The target is the protein component of ribonuclease P, the enzyme that matures the 5′ ends of tRNAs, from Clostridiales Family XVII Incertae Sedis.

Target sequence: MAQFQRLKRRADFGRVFRFGRTVGDRYMVLFILSNDGVASRIGFTTQRSAGSAVKRNRIRRRLRALFSLFAENVTPCGDLIILGKKPVLTEDWDRLVHSLHKLLVRAGCLKKQL

The site lies where a helix meets a sheet. The target helix supplies Phe13, Gly14, Phe17 and Phe19, along with positively charged Arg10 and Arg18. The strands add hydrophobic Phe31 and Leu83, and nearby loops carry polar Gln47 and Lys85. The partner is a 66-residue minibinder that presents two helices and a loop to this surface.

Starting binder: EELPFEEAKSLIDIFIEFGGGIKSLKEEDGYFIVTFESGKRLRIPKKDIRSAAEFAEVVRKALRKQ

In silico complex, binder last:
């Protein structure tokens, strides 16, 4: 993820959740808070109901891997958080890739392709 | 199509965890009922909410009024 820093602080997550915009489907929810374009940051989280700490960590790792497929094509859009739902643990990889692609398009976060 | 309760619940749980000011969510006869820590309640007709984005915006607006 060459152009993205990681969101790590709880306060930064809270700001995105409280003031950002949201797109989602059955697998994921994207939260986007636009900024002055100084730097883009990416955060990964999951819901408590997704399971144990091991399962939640696995969801976050899969989300990171999914996002890495798109990172060079994502427009700097400010702070982005991807919340993974329980089905991310077991769903077919190609379906998850399709899901994230669709959500990034809906969020207006993909670069225009030539 | 209406936003599923589980999706609404997931959003509310995130607001509770990171933002505060919200006590709970339940559904009742075609409504989402959001209870704030102030004790006030927001009643949202499910028919008015088609997406997670719409739900989040309605809740954000109500939080700012608390």

All structures and changes in binding described here come from computation, not experiment.

## Round 1: L11Y and F18I

With L11Y and F18I, both in the binder's first helix, predicted binding is far weaker. At the start, Leu11 rests on target Phe31, while Phe18 lies against target Arg10, Phe13 and Phe17. The variant cannot be placed reliably, so its contacts are unknown. A bulky tyrosine could crowd the sheet and isoleucine could underfill the aromatic patch, but this round cannot separate the two.

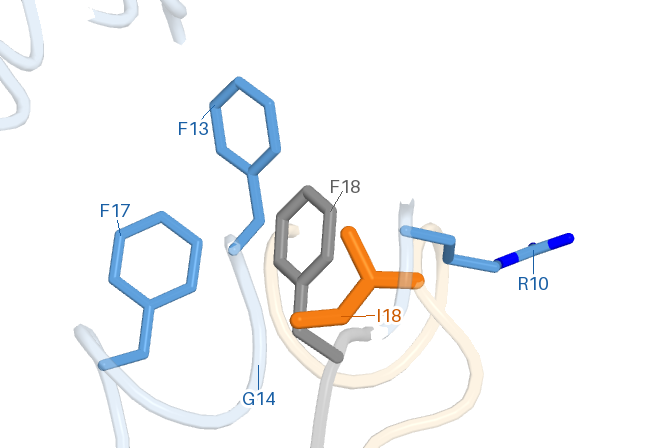
F18I beside target Arg10, Phe13 and Phe17, with the old side chain gray, the new one orange and target residues blue. Dashes in these pictures mark polar contacts in a single prediction; some don't hold up in repeat predictions, and the text doesn't count them.

## Round 2: E7Q, S10H and R60K

Combining E7Q, S10H and R60K is predicted to be strongly deleterious. In the first helix, Glu7 forms a salt bridge with target Lys85 and Ser10 hydrogen-bonds to target Gln47. In the second, Arg60 hydrogen-bonds to target Thr22 and the backbone of target Phe17 and Gly20. No trustworthy pose emerges after the swaps, perhaps because so much polar geometry is disturbed at once.

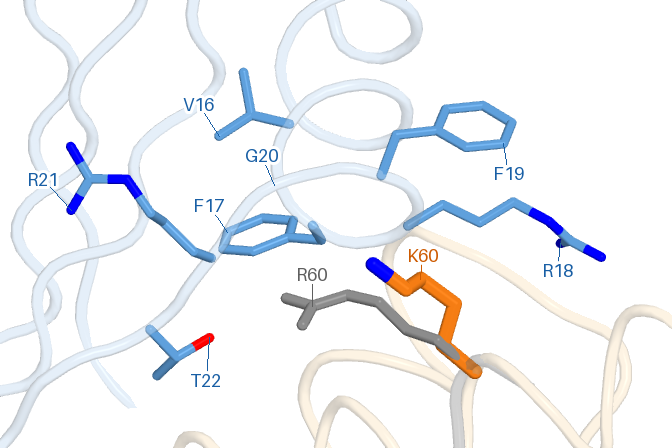
R60K near target Phe17, Gly20 and Thr22, with the variant laid onto the earlier pose.

## Round 3: A53L

A53L leaves predicted binding essentially unchanged. This second-helix position trades its contact with target Thr22 for packing against target Val23 and Gly24. Elsewhere, binder Ile14 reaches target Gln47 and binder Glu7 loses its salt bridge. Gains and losses may simply cancel, and the start remains the running best.

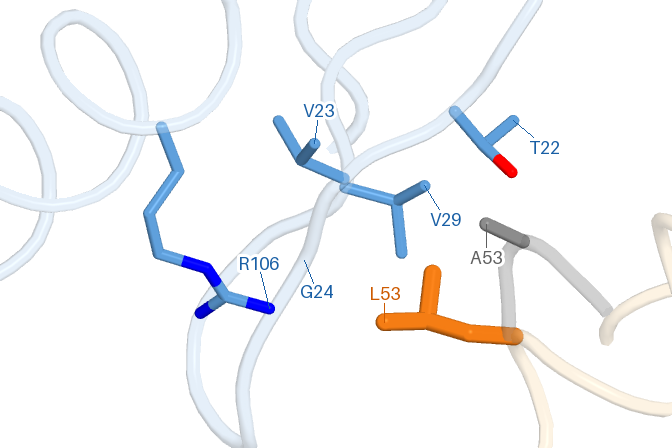
A53L beside target Thr22, Val23 and Gly24.

## Round 4: F18I

On its own, F18I reduces predicted binding. The variant's placement is too uncertain to read contacts from, but the cost now belongs to binder position 18. A short, branched isoleucine probably cannot replace a flat ring lying against target Arg10, Phe13 and Phe17. The larger loss in round 1 suggests that L11Y adds harm in that pairing.

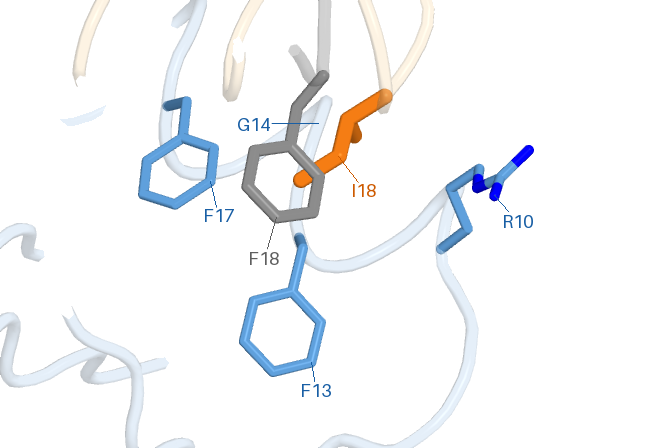
F18I among target Arg10, Phe13, Gly14 and Phe17.

## Round 5: L63R

With L63R, near the end of the second helix, predicted binding is stronger. Leu63 only grazes target Arg18, whereas Arg63 packs against it despite their like charges. Binder Phe15 also gains target Phe31, Ile14 gains target Gln47, and Ala53 makes a backbone hydrogen bond to target Thr22, although binder Arg60 loses some contacts. These adjustments may outweigh the repulsion. L63R enters the running best.

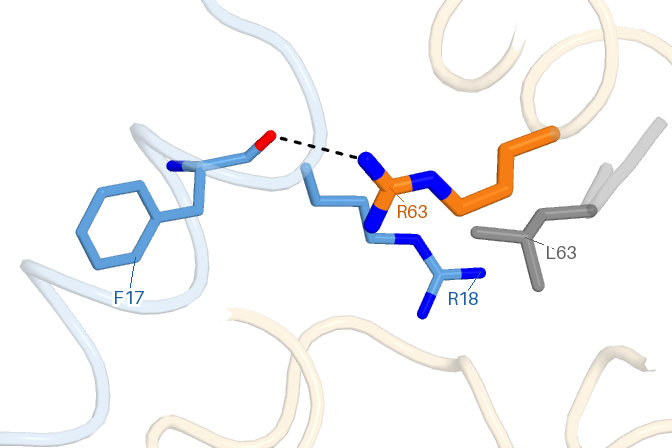
L63R next to target Phe17 and Arg18.

## Round 6: A53Y

After A53Y, the modelled interface deteriorates. Ala53 has a backbone hydrogen bond to target Thr22 and touches target Val23; tyrosine merely leans on that threonine. The binder shifts, separating Glu7 from target Lys85, Ser10 from target Ser49 and Phe18 from target Arg10. Since leucine is tolerated in round 3, the larger, rigid ring seems to be the difficulty.

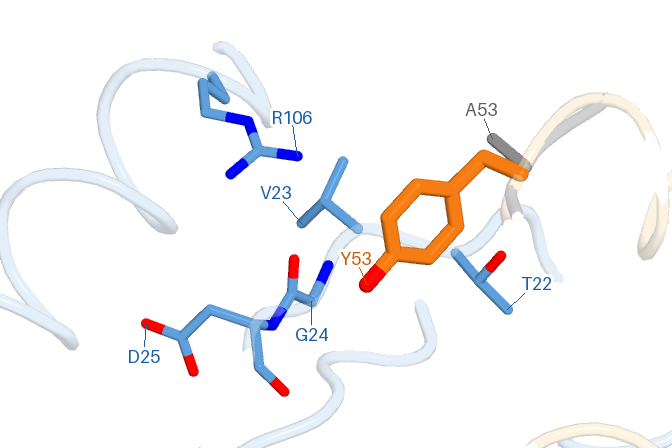
A53Y near target Thr22, Val23 and Gly24, with the old binder laid onto the new pose.

## Round 7: A52Q

The swap A52Q is predicted to be beneficial. From the second helix, Ala52 scarcely reaches target Val29 and Lys85, while glutamine extends far enough to hydrogen-bond to target Gln47. An amide can both donate and accept hydrogen bonds, which plausibly suits this polar edge. Binder Glu7 loses its salt bridge, yet Gln52 joins Arg63 in the running best.

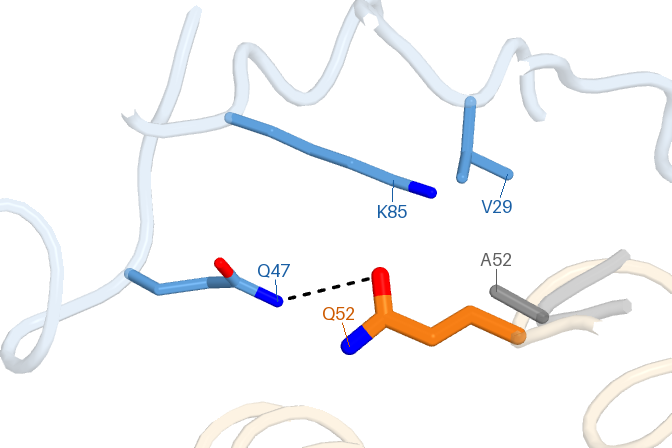
A52Q beside target Val29, Gln47 and Lys85.

## Round 8: I14V and R63L

Together, I14V and R63L are predicted to be neutral. In the first helix, the smaller Val14 keeps target Phe17 and Gln47 but loses target Leu83. Leu63 still meets target Arg18, without the like charge, and binder Ala56 picks up target Phe31. Either both swaps matter little here or they offset each other. Neither is kept.

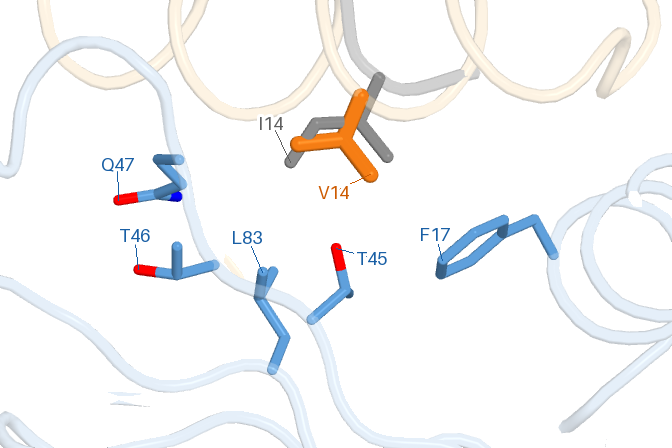
I14V facing target Phe17, Gln47 and Leu83.

## Round 9: F15V and Q52N

F15V with Q52N makes predicted binding much weaker. Phe15, in the first helix, spans target Phe17 and Phe31, but valine reaches only the former. Asn52, a methylene shorter than glutamine, loses the hydrogen bond to target Gln47. Both side chains appear to fall short, though their shares of the loss are unknown. New contacts elsewhere, including a salt bridge from binder Glu17 to target Arg48, do not compensate.

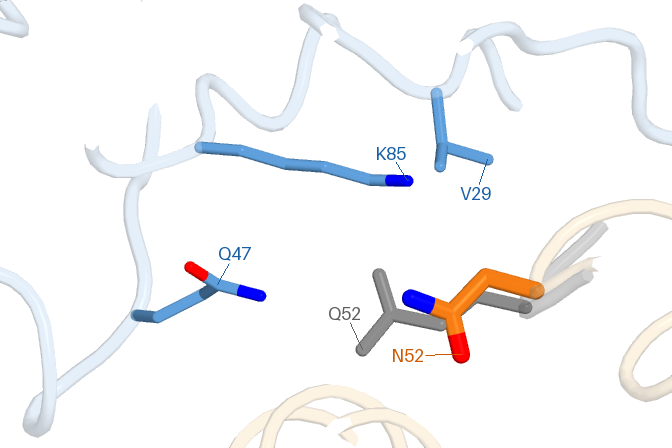
Q52N beside target Val29, Gln47 and Lys85.

## Round 10: R60M

When R60M is made alone, predicted binding is reduced. Arg60 runs along target Phe19, Gly20 and Arg21 and hydrogen-bonds to the glycine's backbone. Methionine stays against that glycine but turns toward target Phe17 and Phe31. In this background, the hydrophobic packing apparently fails to repay the lost arginine contacts, and the running best stands.

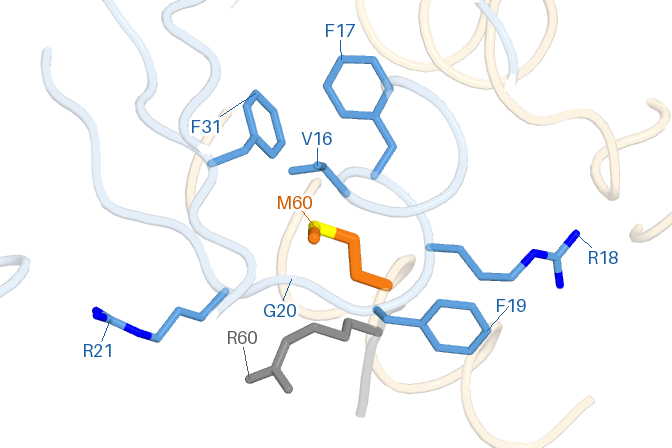
R60M among target Phe17, Phe19, Gly20, Arg21 and Phe31.

## Round 11: L11M, I14V and R60M

With L11M, I14V and R60M combined, the modelled interface improves greatly. Leu11 only brushes target Phe31 and Leu83, whereas the longer, flexible Met11 packs against both. Val14 retains target Phe17, Gln47 and Leu83. Met60 again turns toward target Phe17 and Phe31, while binder Arg64 takes over contact with target Phe19 and the backbone hydrogen bond to target Gly20.

It is tempting to credit Met11, the only swap not seen before, but it is never tested alone. The three side chains share a hydrophobic patch and may fit it best as a set. All three enter the running best.

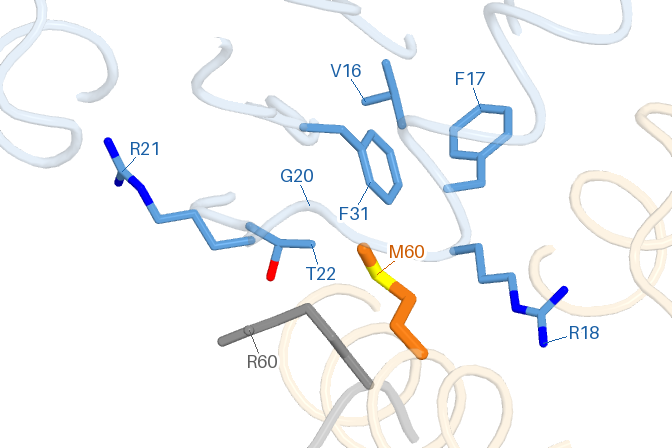
R60M against target Phe17, Gly20 and Phe31.

## Round 12: R63L

R63L by itself leaves predicted binding about the same. Leucine keeps the packing against target Arg18 and adds a backbone hydrogen bond to it. Meanwhile, target Phe31 gains binder Ala56 but loses binder Met11 and Met60. This looks like packing redistributed without net gain, and the running best retains Arg63.

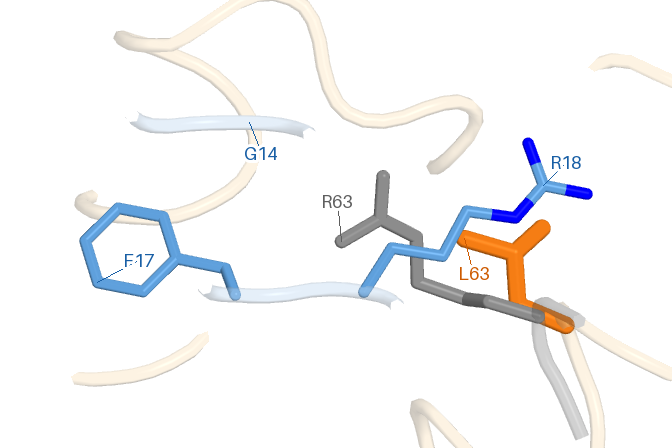
R63L near target Gly14, Phe17 and Arg18.

## Round 13: Q52A and M60R

The reversions Q52A and M60R are predicted to be highly deleterious. By now Gln52 hydrogen-bonds to target Gln47 and Lys85, which alanine's methyl group cannot do. Arg60 leaves target Phe17 and Phe31 and returns to target Phe19 and the Gly20 backbone, where binder Arg64 loses its hold. Both swaps plausibly contribute, since polar and hydrophobic contacts disappear together.

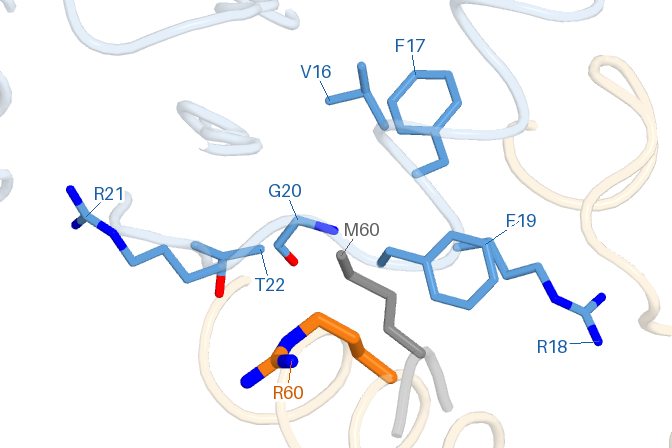
M60R along target Phe17, Phe19, Gly20 and Arg21.

## Round 14: E17D

With E17D, in the first helix, predicted binding holds steady. The backbone hydrogen bond to target Arg10 survives, as one might expect from a conservative swap. Asp17 adds a salt bridge with target Arg48, while binder Ser10 stops packing against target Gln47. Salt bridges often yield little where water competes for the charges, which may apply here. The binder keeps Glu17.

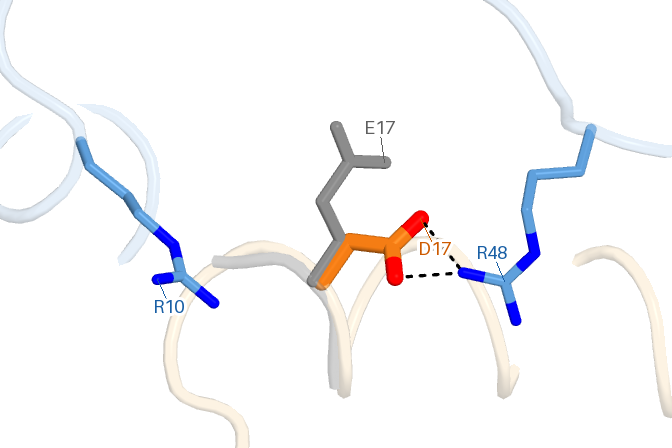
E17D with target Arg10 and Arg48.

## Round 15: G19Y

G19Y, in the loop after the first helix, sharply reduces predicted binding. Gly19 has no persistent partner, whereas tyrosine packs against target Gly14 and Arg18 and hydrogen-bonds to the latter. The contacts therefore do not explain the loss. One possibility is that the loop needs a backbone conformation that glycine adopts easily and tyrosine does not.

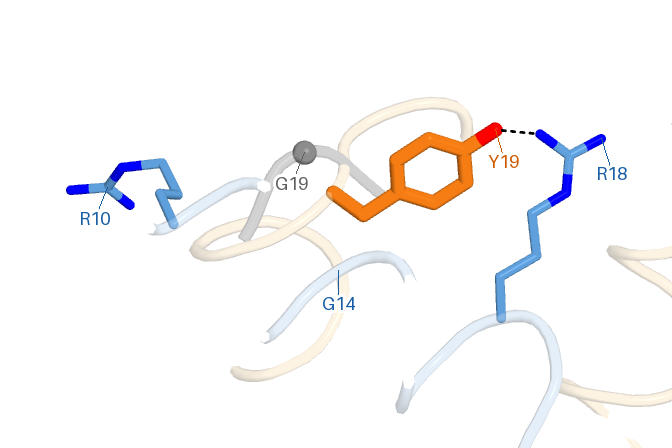
G19Y near target Arg10, Gly14 and Arg18.

## Round 16: G20A and R63L

Pairing G20A with R63L improves predicted binding. In the binder's loop, Gly20 makes no lasting contact, but alanine sets its methyl group against target Gly14, where the absent side chain leaves room. Leu63 stays on target Arg18. Binder Ile16 gains a backbone hydrogen bond to target Arg10, Phe18 reaches target Thr45, and Ala56 meets target Phe31 as Met60 withdraws from it.

Because R63L alone is neutral on the same running best in round 12, G20A is the likely source of the gain, possibly helped by the leucine. Both are carried forward.

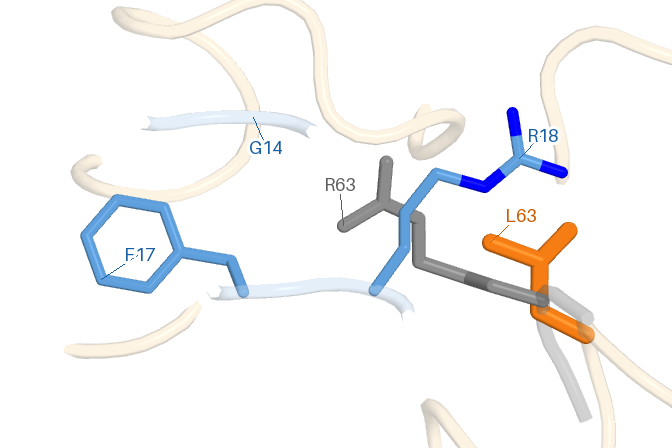
R63L beside target Gly14, Phe17 and Arg18.

## Round 17: M60R

With M60R alone, predicted binding is weaker. Met60 lies on target Phe17 and Arg18; arginine gives up the phenylalanine to run along target Arg18 through Arg21, hydrogen-bonding to the backbone. The contacts just gained by binder Ile16 and Phe18 also vanish. The preference is opposite to that in round 10, so the better residue at position 60 seems to depend on the rest of the interface.

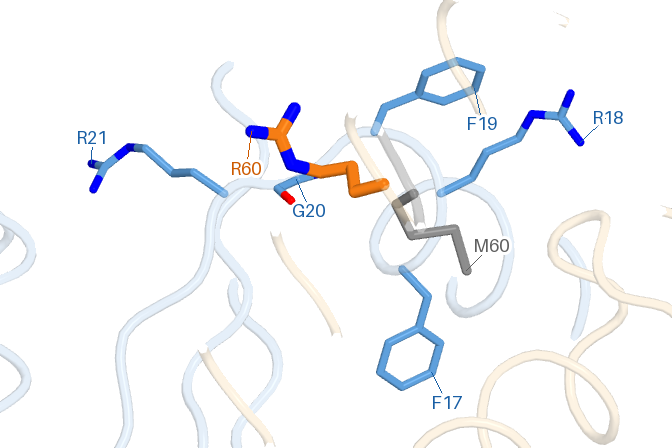
M60R alongside target Phe17 through Arg21.

## Round 18: F18E, G19D and M60E

Under F18E, G19D and M60E, the modelled interface deteriorates severely. Binder Phe18 and Met60 both cover target Phe17 beforehand, and Gly19 just skims target Arg10; afterwards there is no dependable pose. Acids might seem natural partners for an arginine-rich site, but they probably cannot replace hydrophobic packing, and burying them is costly. Losing the loop glycine may add to the penalty.

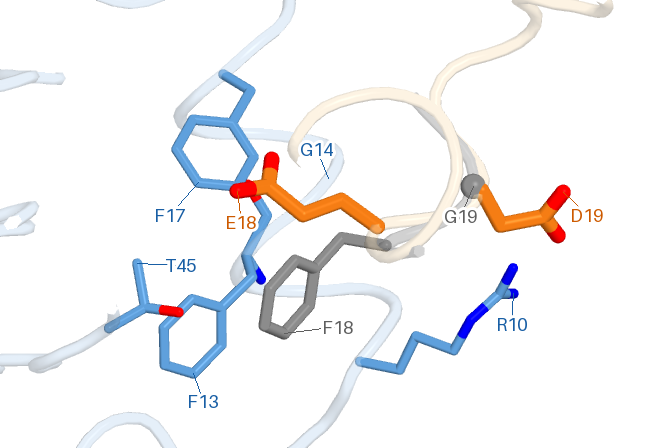
F18E and G19D near target Arg10, Phe13 and Phe17, with the variant laid onto the earlier pose.

## Round 19: A20T

A20T is predicted to be neutral. Threonine keeps the contact with target Gly14 and extends to target Phe17 and Arg18. However, binder Met11 loses target Phe31, and Ile16 loses its hydrogen bond to target Arg10. The loop seems to accept a slightly larger side chain here without profiting from it, so Ala20 stays.

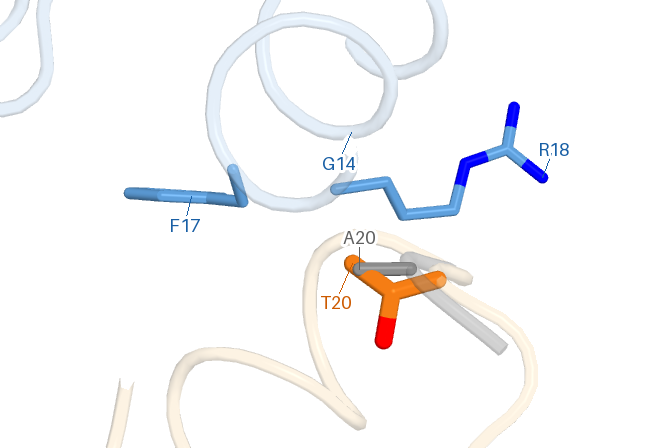
A20T against target Gly14, Phe17 and Arg18.

## The overall best

The best design is the one from round 16, with predicted binding far stronger than the start's and a confidently modelled interface. It carries L11M, I14V, G20A, A52Q and R60M, while position 63 has returned to leucine.

Final binder: EELPFEEAKSMIDVFIEFGAGIKSLKEEDGYFIVTFESGKRLRIPKKDIRSQAEFAEVVMKALRKQ

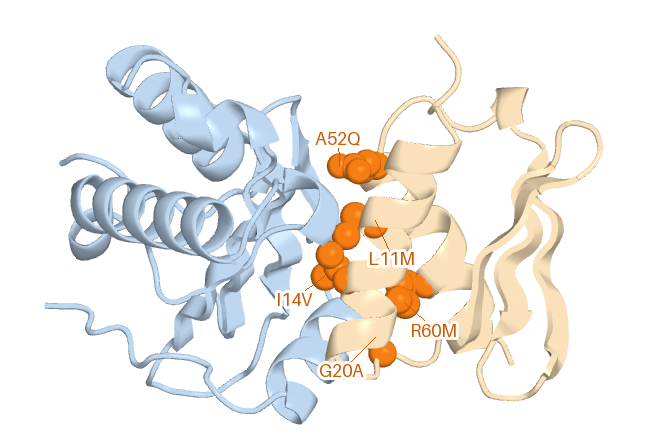
The final complex, with the target pale blue, the binder pale orange and side chains that differ from the start as orange spheres.

## What this target wants

The predictions favor a hydrophobic binder face over target Phe13, Phe17, Phe31 and Leu83. On the first helix, that means an aromatic ring at 18 and probably at 15, with flexible Met11 beside compact Val14. The second helix completes the face with Ala56 and Met60, although methionine beats arginine at 60 only in designs that also carry Met11 and Val14.

Around that face, they favor a long amide at binder position 52 to reach target Gln47 and Lys85, and alanine or threonine at 20 against target Gly14. Binder Arg64 supplies a hydrogen bond to the target backbone. Binder position 17 accepts either acid, and 63 accepts leucine or arginine in the later designs.

The models disfavor tyrosine at binder positions 19 and 53, isoleucine at 18, shortening 15 and 52 together, and changing the starting polar residues at 7, 10 and 60 at once. They also disfavor placing acids across 18, 19 and 60: despite its positive charges, this site is predicted to prefer a binder that covers its aromatic residues closely.